Client: The target is a barstar (barnase inhibitor) domain-containing protein from Erysipelotrichaceae, possibly just one domain of it. The binder is a nanobody of 119 residues.

The target sequence is MKRMIELDPEKIRDKTSMSEYMTQTFFPDQRITNLDALRDSLSELEDDTAIVLTPAAVHAICQNPYAYKVLMVLGKSAEENPHLRIQFRNE

The starting nanobody is EVQLLESGGGLVQPGGSLRLSCAASGRPSDIPMMAWFRQAPGKERELVSEILIFNLKNYADSVKGRFTISRDNSKNTLYLQMNSLKPEDTAVYYCNALVFIEDELIQYWGQGTLVTVSS

Backbone model:
Amino acid sequence: MKRMIELDPEKIRDKTSMSEYMTQTFFPDQRITNLDALRDSLSELEDDTAIVLTPAAVHAICQNPYAYKVLMVLGKSAEENPHLRIQFRNE
Amino acid sequence: EVQLLESGGGLVQPGGSLRLSCAASGRPSDIPMMAWFRQAPGKERELVSEILIFNLKNYADSVKGRFTISRDNSKNTLYLQMNSLKPEDTAVYYCNALVFIEDELIQYWGQGTLVTVSS
């Protein structure tokens, strides 16, 4: 596994935050401006990547409709791309 | 519209067990969180346990090791197995769900079921 990235709920709280975070963290050569673009870029990811989630982070994400949609995109992408996985860590 | 119906409350002696059930009706396709809350007389409603997407579970410190939350997706039913019950567990227990509908999260509450733990 090449990298592990702990997902911060505040970084995906809305479209602007998600766009900045995903571009800076995962896709510096791309403009991730919406969830469709995010899904497309995740489908092409070739570096082994784990998105790390804690129960507290998932709780916070589930309280925010936009963040929840981002998490669903990540989950679906992880099912479809073997280089991407969601990993859980207790806190 | 989603409706939550609790059952399984009652009177039990200290050290006993109860299993609460919460049936969700309607046709929600996406429920990020279901939870049990409780409210004792004169106290604020408090979270007891929650089950989130990916089957992640959280418990209040006061119930860890004694209570187990679970969900049966085939029956749209949430459960709370309560073991080693203590008088301080006496409360009305409420089922709660956050349902994702048309880009919004909508909170639903059940009517509550009374649990009394008395020696």

Where is the site?

Consultant: It is a mostly helical surface, with hydrophobic residues such as Val58, Tyr68 and Leu71, polar ones such as His59, Gln63 and Lys69, and Phe88 on a strand. Every structure and binding verdict here comes from computation rather than experiment. Numbering is sequential along each chain, not an antibody scheme.

Client: How does the nanobody sit there?

Consultant: In CDR1, Asp30 hydrogen-bonds to target Tyr68, with Pro32 alongside. In CDR2, Glu50 hydrogen-bonds to target His59, while Leu52, Ile53, Phe54 and Leu56 cover hydrophobic surface. In CDR3, Phe100 and Leu105 flank target Pro65, and Asp103 forms a salt bridge with target Lys69. Each design is compared with its parent, the best sequence up to that point.

Client: What does p.Glu104Arg in CDR3 do?

Consultant: It is predicted to be deleterious. Glutamate and arginine both only graze target Pro65, so contacts don't explain it. Possibly a positive charge is less welcome near target Lys69.

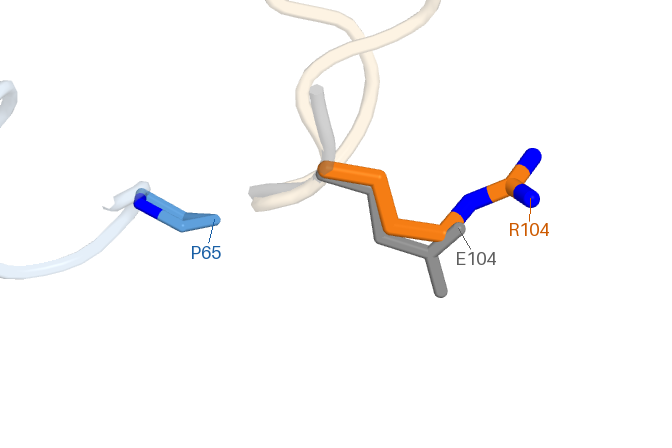
The p.Glu104Arg substitution beside target Pro65, with the old side chain gray, the new one orange and target residues blue. Dashes in these pictures mark polar contacts in a single prediction; the description keeps to bonds found in a majority of the models.

Client: And p.Leu52Ala in CDR2?

Consultant: That is predicted to be strongly deleterious. Leucine rests against target Val58 and His59, whereas alanine scarcely reaches Val58. Binder Met33 picks up target His59 and Cys62, but apparently cannot make up for the lost hydrophobic bulk.

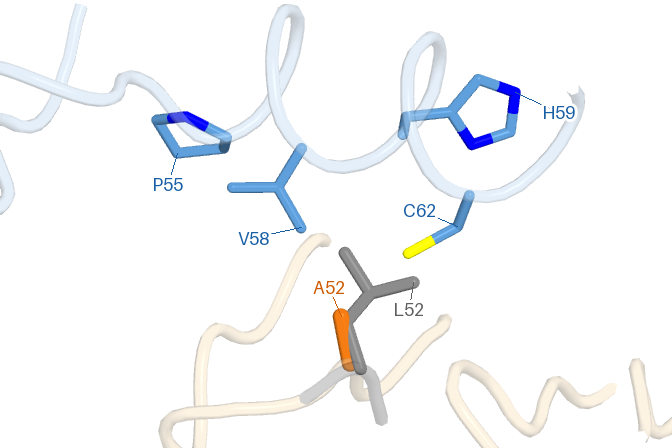
The p.Leu52Ala substitution with target Pro55, Val58, His59 and Cys62.

Client: What if p.Leu52Ala comes with p.Ile31Thr in CDR1?

Consultant: The pair is predicted to be deleterious, though less so than p.Leu52Ala alone. Ala52 again just brushes target Val58, and binder Met33 meets target His59. Threonine may soften the loss, but neither residue at position 31 holds a steady target contact, so the reason is unclear.

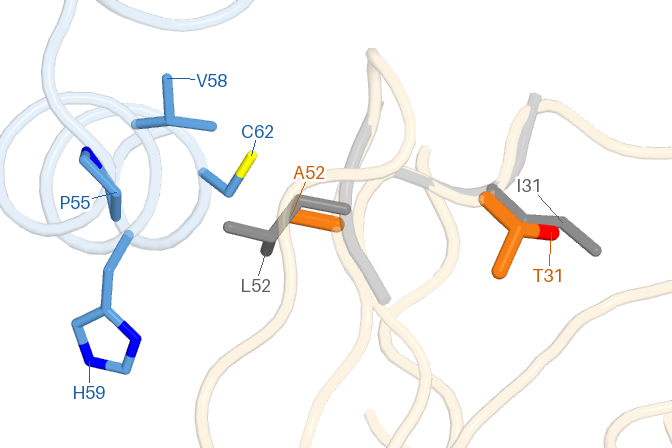
The p.Leu52Ala and p.Ile31Thr substitutions with target Pro55, Val58, His59 and Cys62.

Client: How does p.Ile53Val in CDR2 fare?

Consultant: It is predicted to be beneficial, and this design becomes the parent. Isoleucine touches target Val58, Cys62, Tyr68 and Leu71; valine keeps only Tyr68. The contacts alone don't account for a gain, though a side chain one carbon smaller may let the loop settle more comfortably.

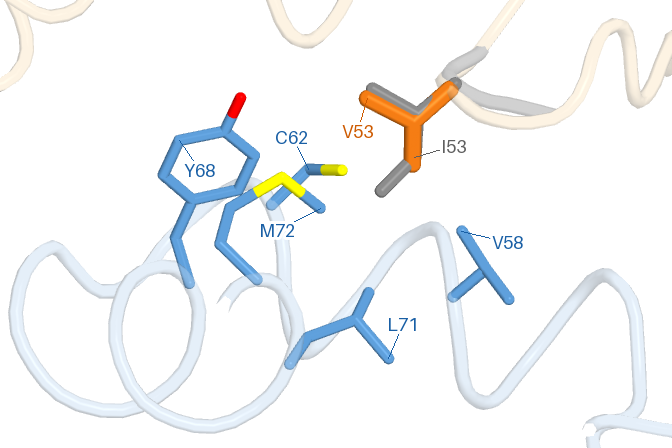
The p.Ile53Val substitution among target Val58, Cys62, Tyr68, Leu71 and Met72.

Client: What about p.Phe100Leu in CDR3?

Consultant: The prediction is neutral, so Phe100 stays. Leucine covers target Pro65, Tyr68 and Lys69 just as phenylalanine does, which suggests that this patch does not require an aromatic ring.

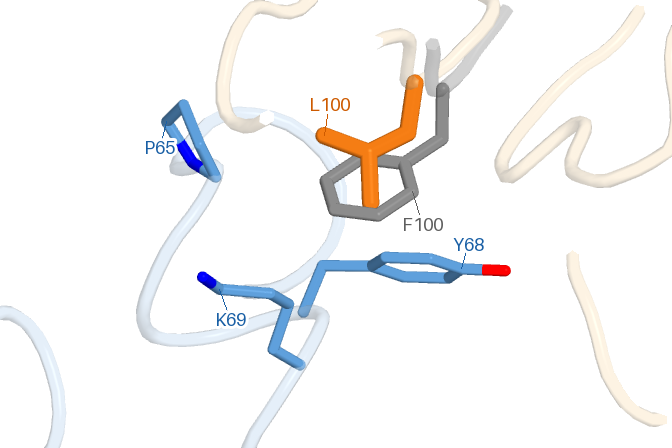
The p.Phe100Leu substitution with target Pro65, Tyr68 and Lys69.

Client: Suppose CDR2 takes p.Leu56Glu.

Consultant: Then the change is predicted to be severely deleterious. Leucine lies against target Val58 and Phe88, but with glutamate the complex cannot be placed reliably. A likely cause is the cost of stripping water from a carboxylate beside nonpolar side chains that offer no compensating partner.

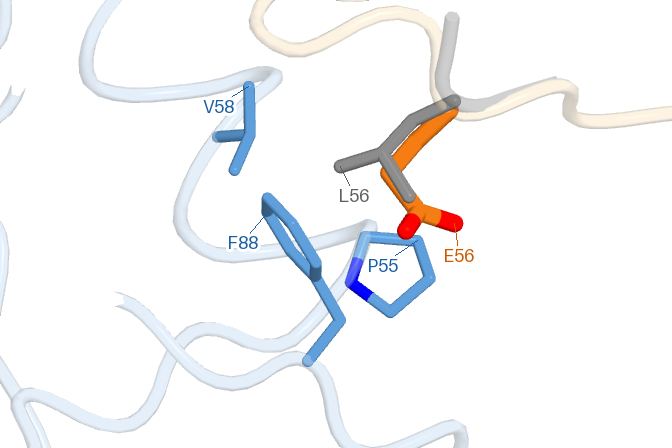
The p.Leu56Glu variant overlaid on the parent's pose, with target Pro55, Val58 and Phe88.

Client: What happens with p.Pro32Arg in CDR1?

Consultant: A strongly deleterious effect is predicted. Proline sits against target Cys62 and Tyr68, and arginine retains only Tyr68. Binder Met33 reaches Cys62 instead, but Asp30 loses Tyr68, hydrogen bond included, and Leu105 loses target Asn64. Proline's rigid ring probably shapes the loop so that Asp30 can reach its partner.

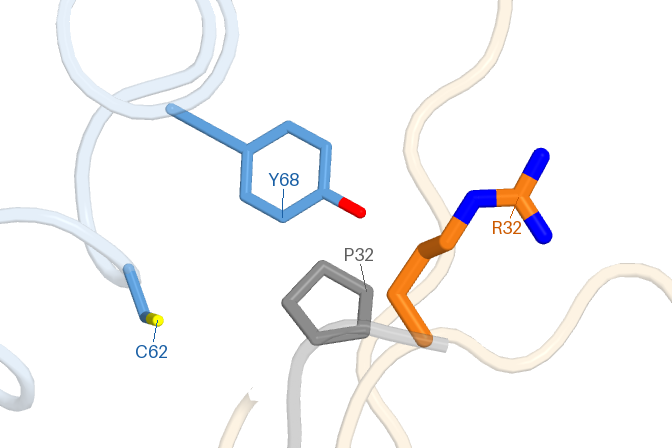
The p.Pro32Arg substitution beside target Cys62 and Tyr68.

Client: And p.Asp30Tyr in CDR1 together with p.Leu56Gly?

Consultant: Together they are predicted to be highly deleterious, and no trustworthy binding arrangement emerges. Tyrosine replaces the carboxylate that hydrogen-bonds to target Tyr68, while glycine removes the side chain covering target Val58 and Phe88. Either could be responsible.

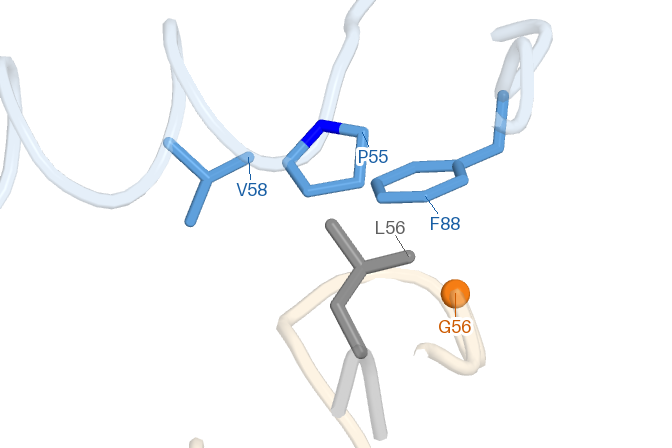
The p.Leu56Gly substitution with target Pro55, Val58 and Phe88.

Client: How about p.Met33Leu in CDR1 with p.Asn58Ile in CDR2?

Consultant: This combination is predicted to be beneficial, and both substitutions pass into the new parent. Met33 skims target Gln63, and leucine lightly touches His59 as well. Asn58 hardly meets target Pro55, whereas isoleucine settles against its ring. That nonpolar pairing is a plausible source of the gain, but neither substitution is seen alone.

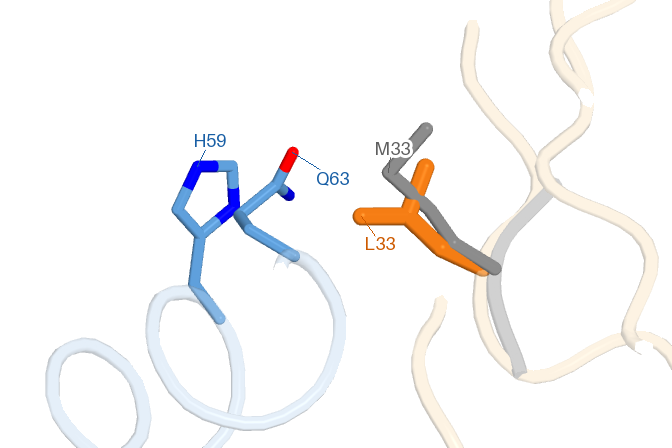
The p.Met33Leu substitution near target His59 and Gln63.

Client: What is the outcome for p.Leu105Ile in CDR3?

Consultant: It is predicted to be strongly deleterious. Leucine spans target Gln63, Asn64 and Pro65, and isoleucine lets go of Asn64. Binder Phe100 also leaves target Lys69 for Cys62, Gln63 and Asn64. The two side chains are isomers, so branching closer to the backbone may be what disturbs the loop.

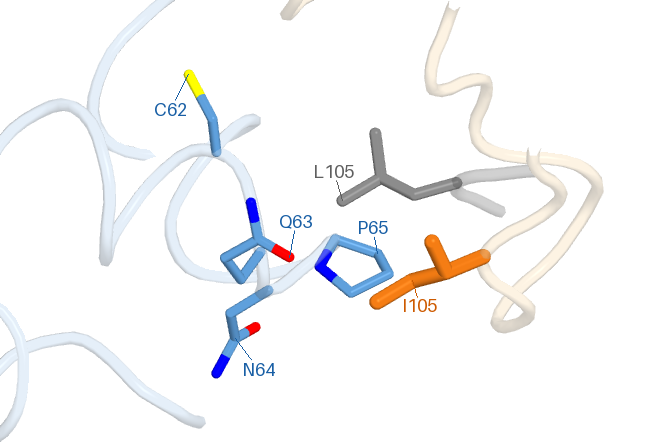
The p.Leu105Ile substitution with target Cys62, Gln63, Asn64 and Pro65.

Client: And p.Leu98Lys, in the same loop?

Consultant: Lysine there is predicted to be severely deleterious. Leu98 only brushes target Cys62 and Gln63, and lysine only Gln63, yet its neighbors rearrange. Binder Phe100 trades target Lys69 for Gln63 and Asn64, Leu105 loses Asn64 and Pro65, and Asp103 moves against Pro65. I infer that Leu98 supports the shape of CDR3 despite making little contact itself.

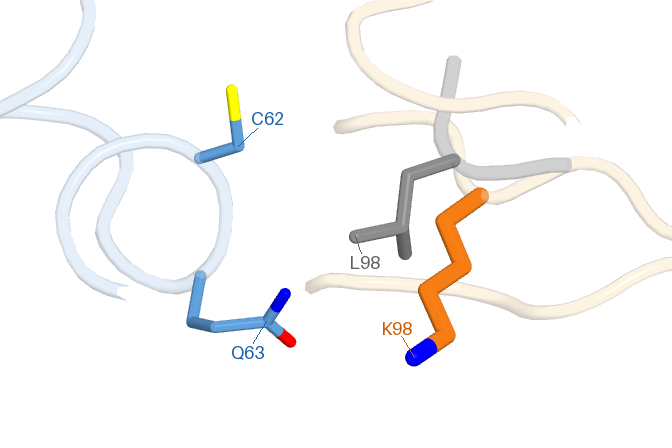
The p.Leu98Lys substitution near target Cys62 and Gln63.

Client: What about combining p.Leu56Phe and p.Phe100Met?

Consultant: That design is predicted to be deleterious. Met100 keeps target Pro65, Tyr68 and Lys69. Phe56 adds target Thr54 and Pro55 to leucine's Val58 and Phe88, and binder Phe54 gains target Leu53, but binder Ile58 loses Pro55. The larger ring may crowd Ile58 out, although methionine could also contribute to the decline.

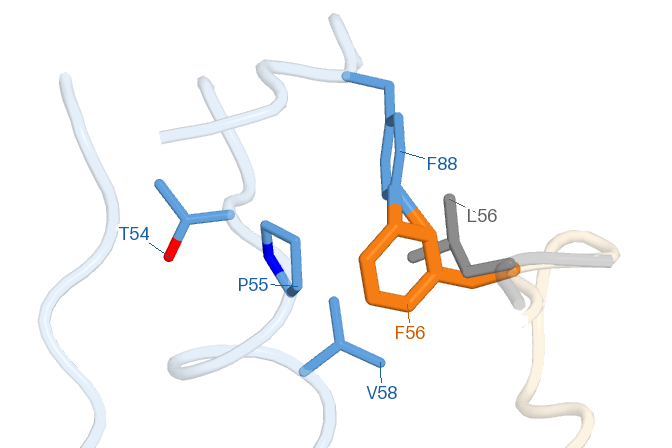
The p.Leu56Phe substitution among target Thr54, Pro55, Val58 and Phe88.

Client: How does p.Phe100Tyr compare with the parent?

Consultant: It is predicted to be deleterious. Tyrosine meets the same target Pro65, Tyr68 and Lys69, so the contacts give no explanation. Since leucine is tolerated here, the added hydroxyl may bring unwanted polarity or length.

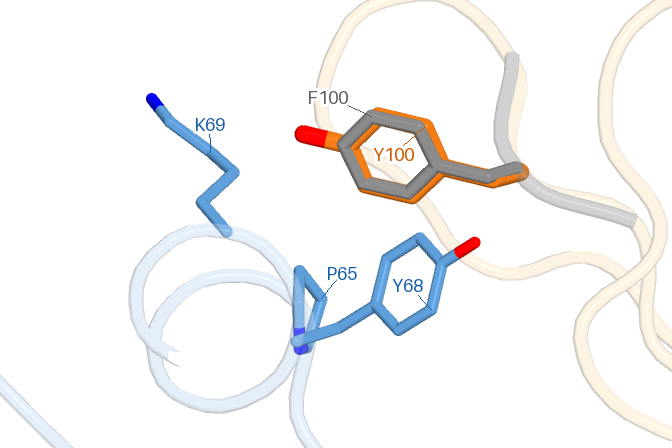
The p.Phe100Tyr substitution with target Pro65, Tyr68 and Lys69.

Client: And p.Leu52Glu with p.Phe100Asp?

Consultant: The prediction is strongly deleterious, with no dependable model of the complex. Carboxylates replace both the leucine against target Val58 and His59 and the phenylalanine against target Pro65, Tyr68 and Lys69. Losing nonpolar cover probably outweighs any attraction to His59 or Lys69, but the two effects cannot be separated.

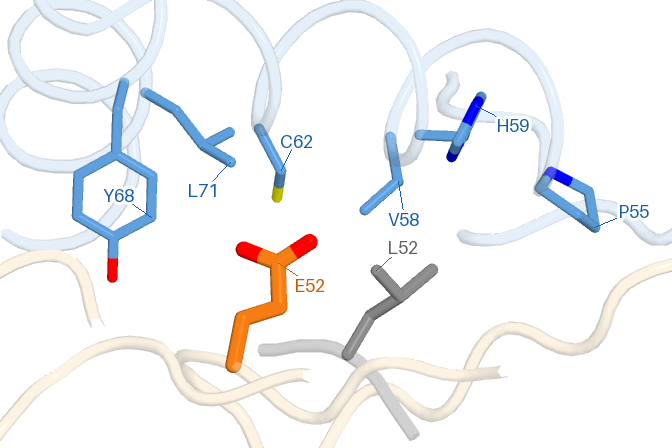
The p.Leu52Glu substitution with target Pro55, Val58, His59, Cys62, Tyr68 and Leu71.

Client: What does p.Leu56Val do?

Consultant: Valine is predicted to be beneficial and is carried forward in the new parent. It keeps target Phe88 and exchanges Val58 for Pro55, while binder Leu52 gains target Cys62. A compact hydrophobic side chain may let CDR2 seat better, which also fits the poor showing of the designs with glutamate, glycine or phenylalanine here.

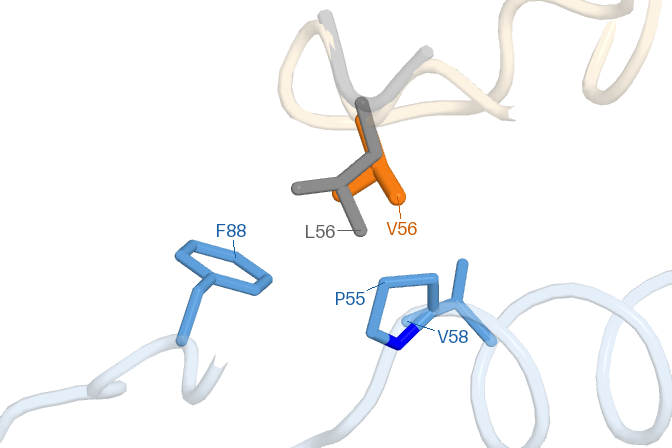
The p.Leu56Val substitution with target Pro55, Val58 and Phe88.

Client: What about p.Leu33Phe alongside p.Leu52Glu?

Consultant: They are predicted to be highly deleterious, leaving the binding position uncertain. In the parent, Leu33 grazes target His59 and Gln63, and Leu52 fits against Val58, His59 and Cys62. Glu52 is the natural suspect, as both designs containing it lack a reliable pose, but it never appears alone, and Phe33 could add crowding.

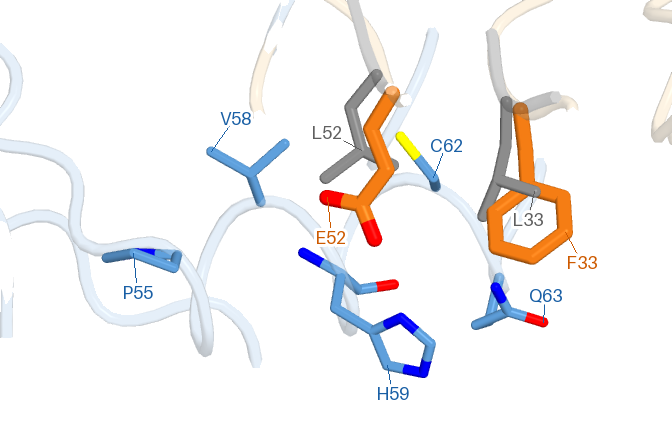
The p.Leu52Glu and p.Leu33Phe substitutions with target Pro55, Val58, His59, Cys62 and Gln63.

Client: And p.Leu52Phe?

Consultant: This substitution is predicted to be strongly deleterious. Phenylalanine preserves leucine's contacts with target Val58, His59 and Cys62, but binder Glu50 loses its hydrogen bond to His59. The ring may be too bulky for that bond to form. With alanine also faring badly, the position seems to call for leucine's size and shape.

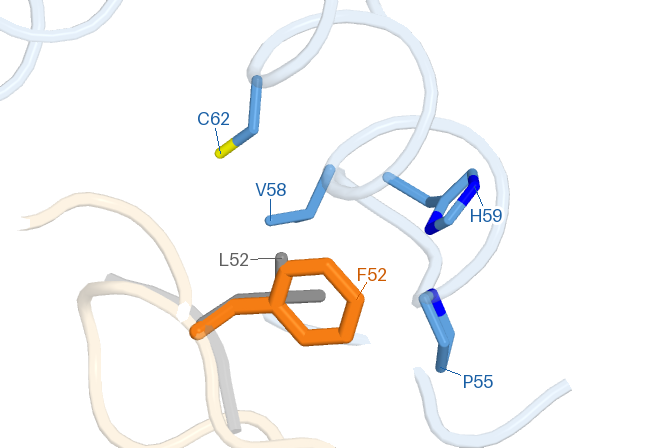
The p.Leu52Phe substitution with target Pro55, Val58, His59 and Cys62.

Client: Which design is best overall?

Consultant: The one carrying p.Met33Leu, p.Ile53Val, p.Leu56Val and p.Asn58Ile. It is predicted to bind far better than the starting nanobody, with a confidently modelled interface.

Its sequence is EVQLLESGGGLVQPGGSLRLSCAASGRPSDIPLMAWFRQAPGKERELVSEILVFNVKIYADSVKGRFTISRDNSKNTLYLQMNSLKPEDTAVYYCNALVFIEDELIQYWGQGTLVTVSS

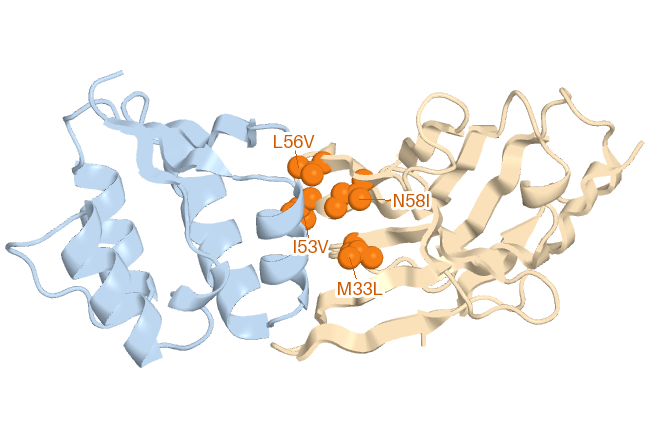
The whole final complex, with the target pale blue, the binder pale orange and side chains that differ from the start as orange spheres.

Client: So what does this target want from a binder?

Consultant: The predictions favor a closely fitted hydrophobic CDR2. That means leucine at 52 against target Val58, His59 and Cys62, and compact valines at 53, against Tyr68 and Met72, and at 56, against Pro55 and Phe88. Binder Phe54, never varied, covers target Leu71, Met72, Gly75, Ile86 and Phe88. Ile58, against target Pro55, is favored jointly with Leu33.

Elsewhere they favor Pro32 beside target Cys62 and Tyr68, phenylalanine or leucine at 100 over Pro65, Tyr68 and Lys69, and leucines at 98 and 105, which seem to keep CDR3 in place. The best design also retains its polar links: binder Asp30 to target Tyr68, Glu50 to His59, and Asp103 to Lys69.

They disfavor acidic residues on the hydrophobic patches, positive charges at binder positions 32, 98 and 104, a much smaller or bulkier residue at 52, tyrosine at 100 and isoleucine at 105. Above all, they favor side chains that fit without displacing their neighbors' contacts, even when a larger one would touch more of the target.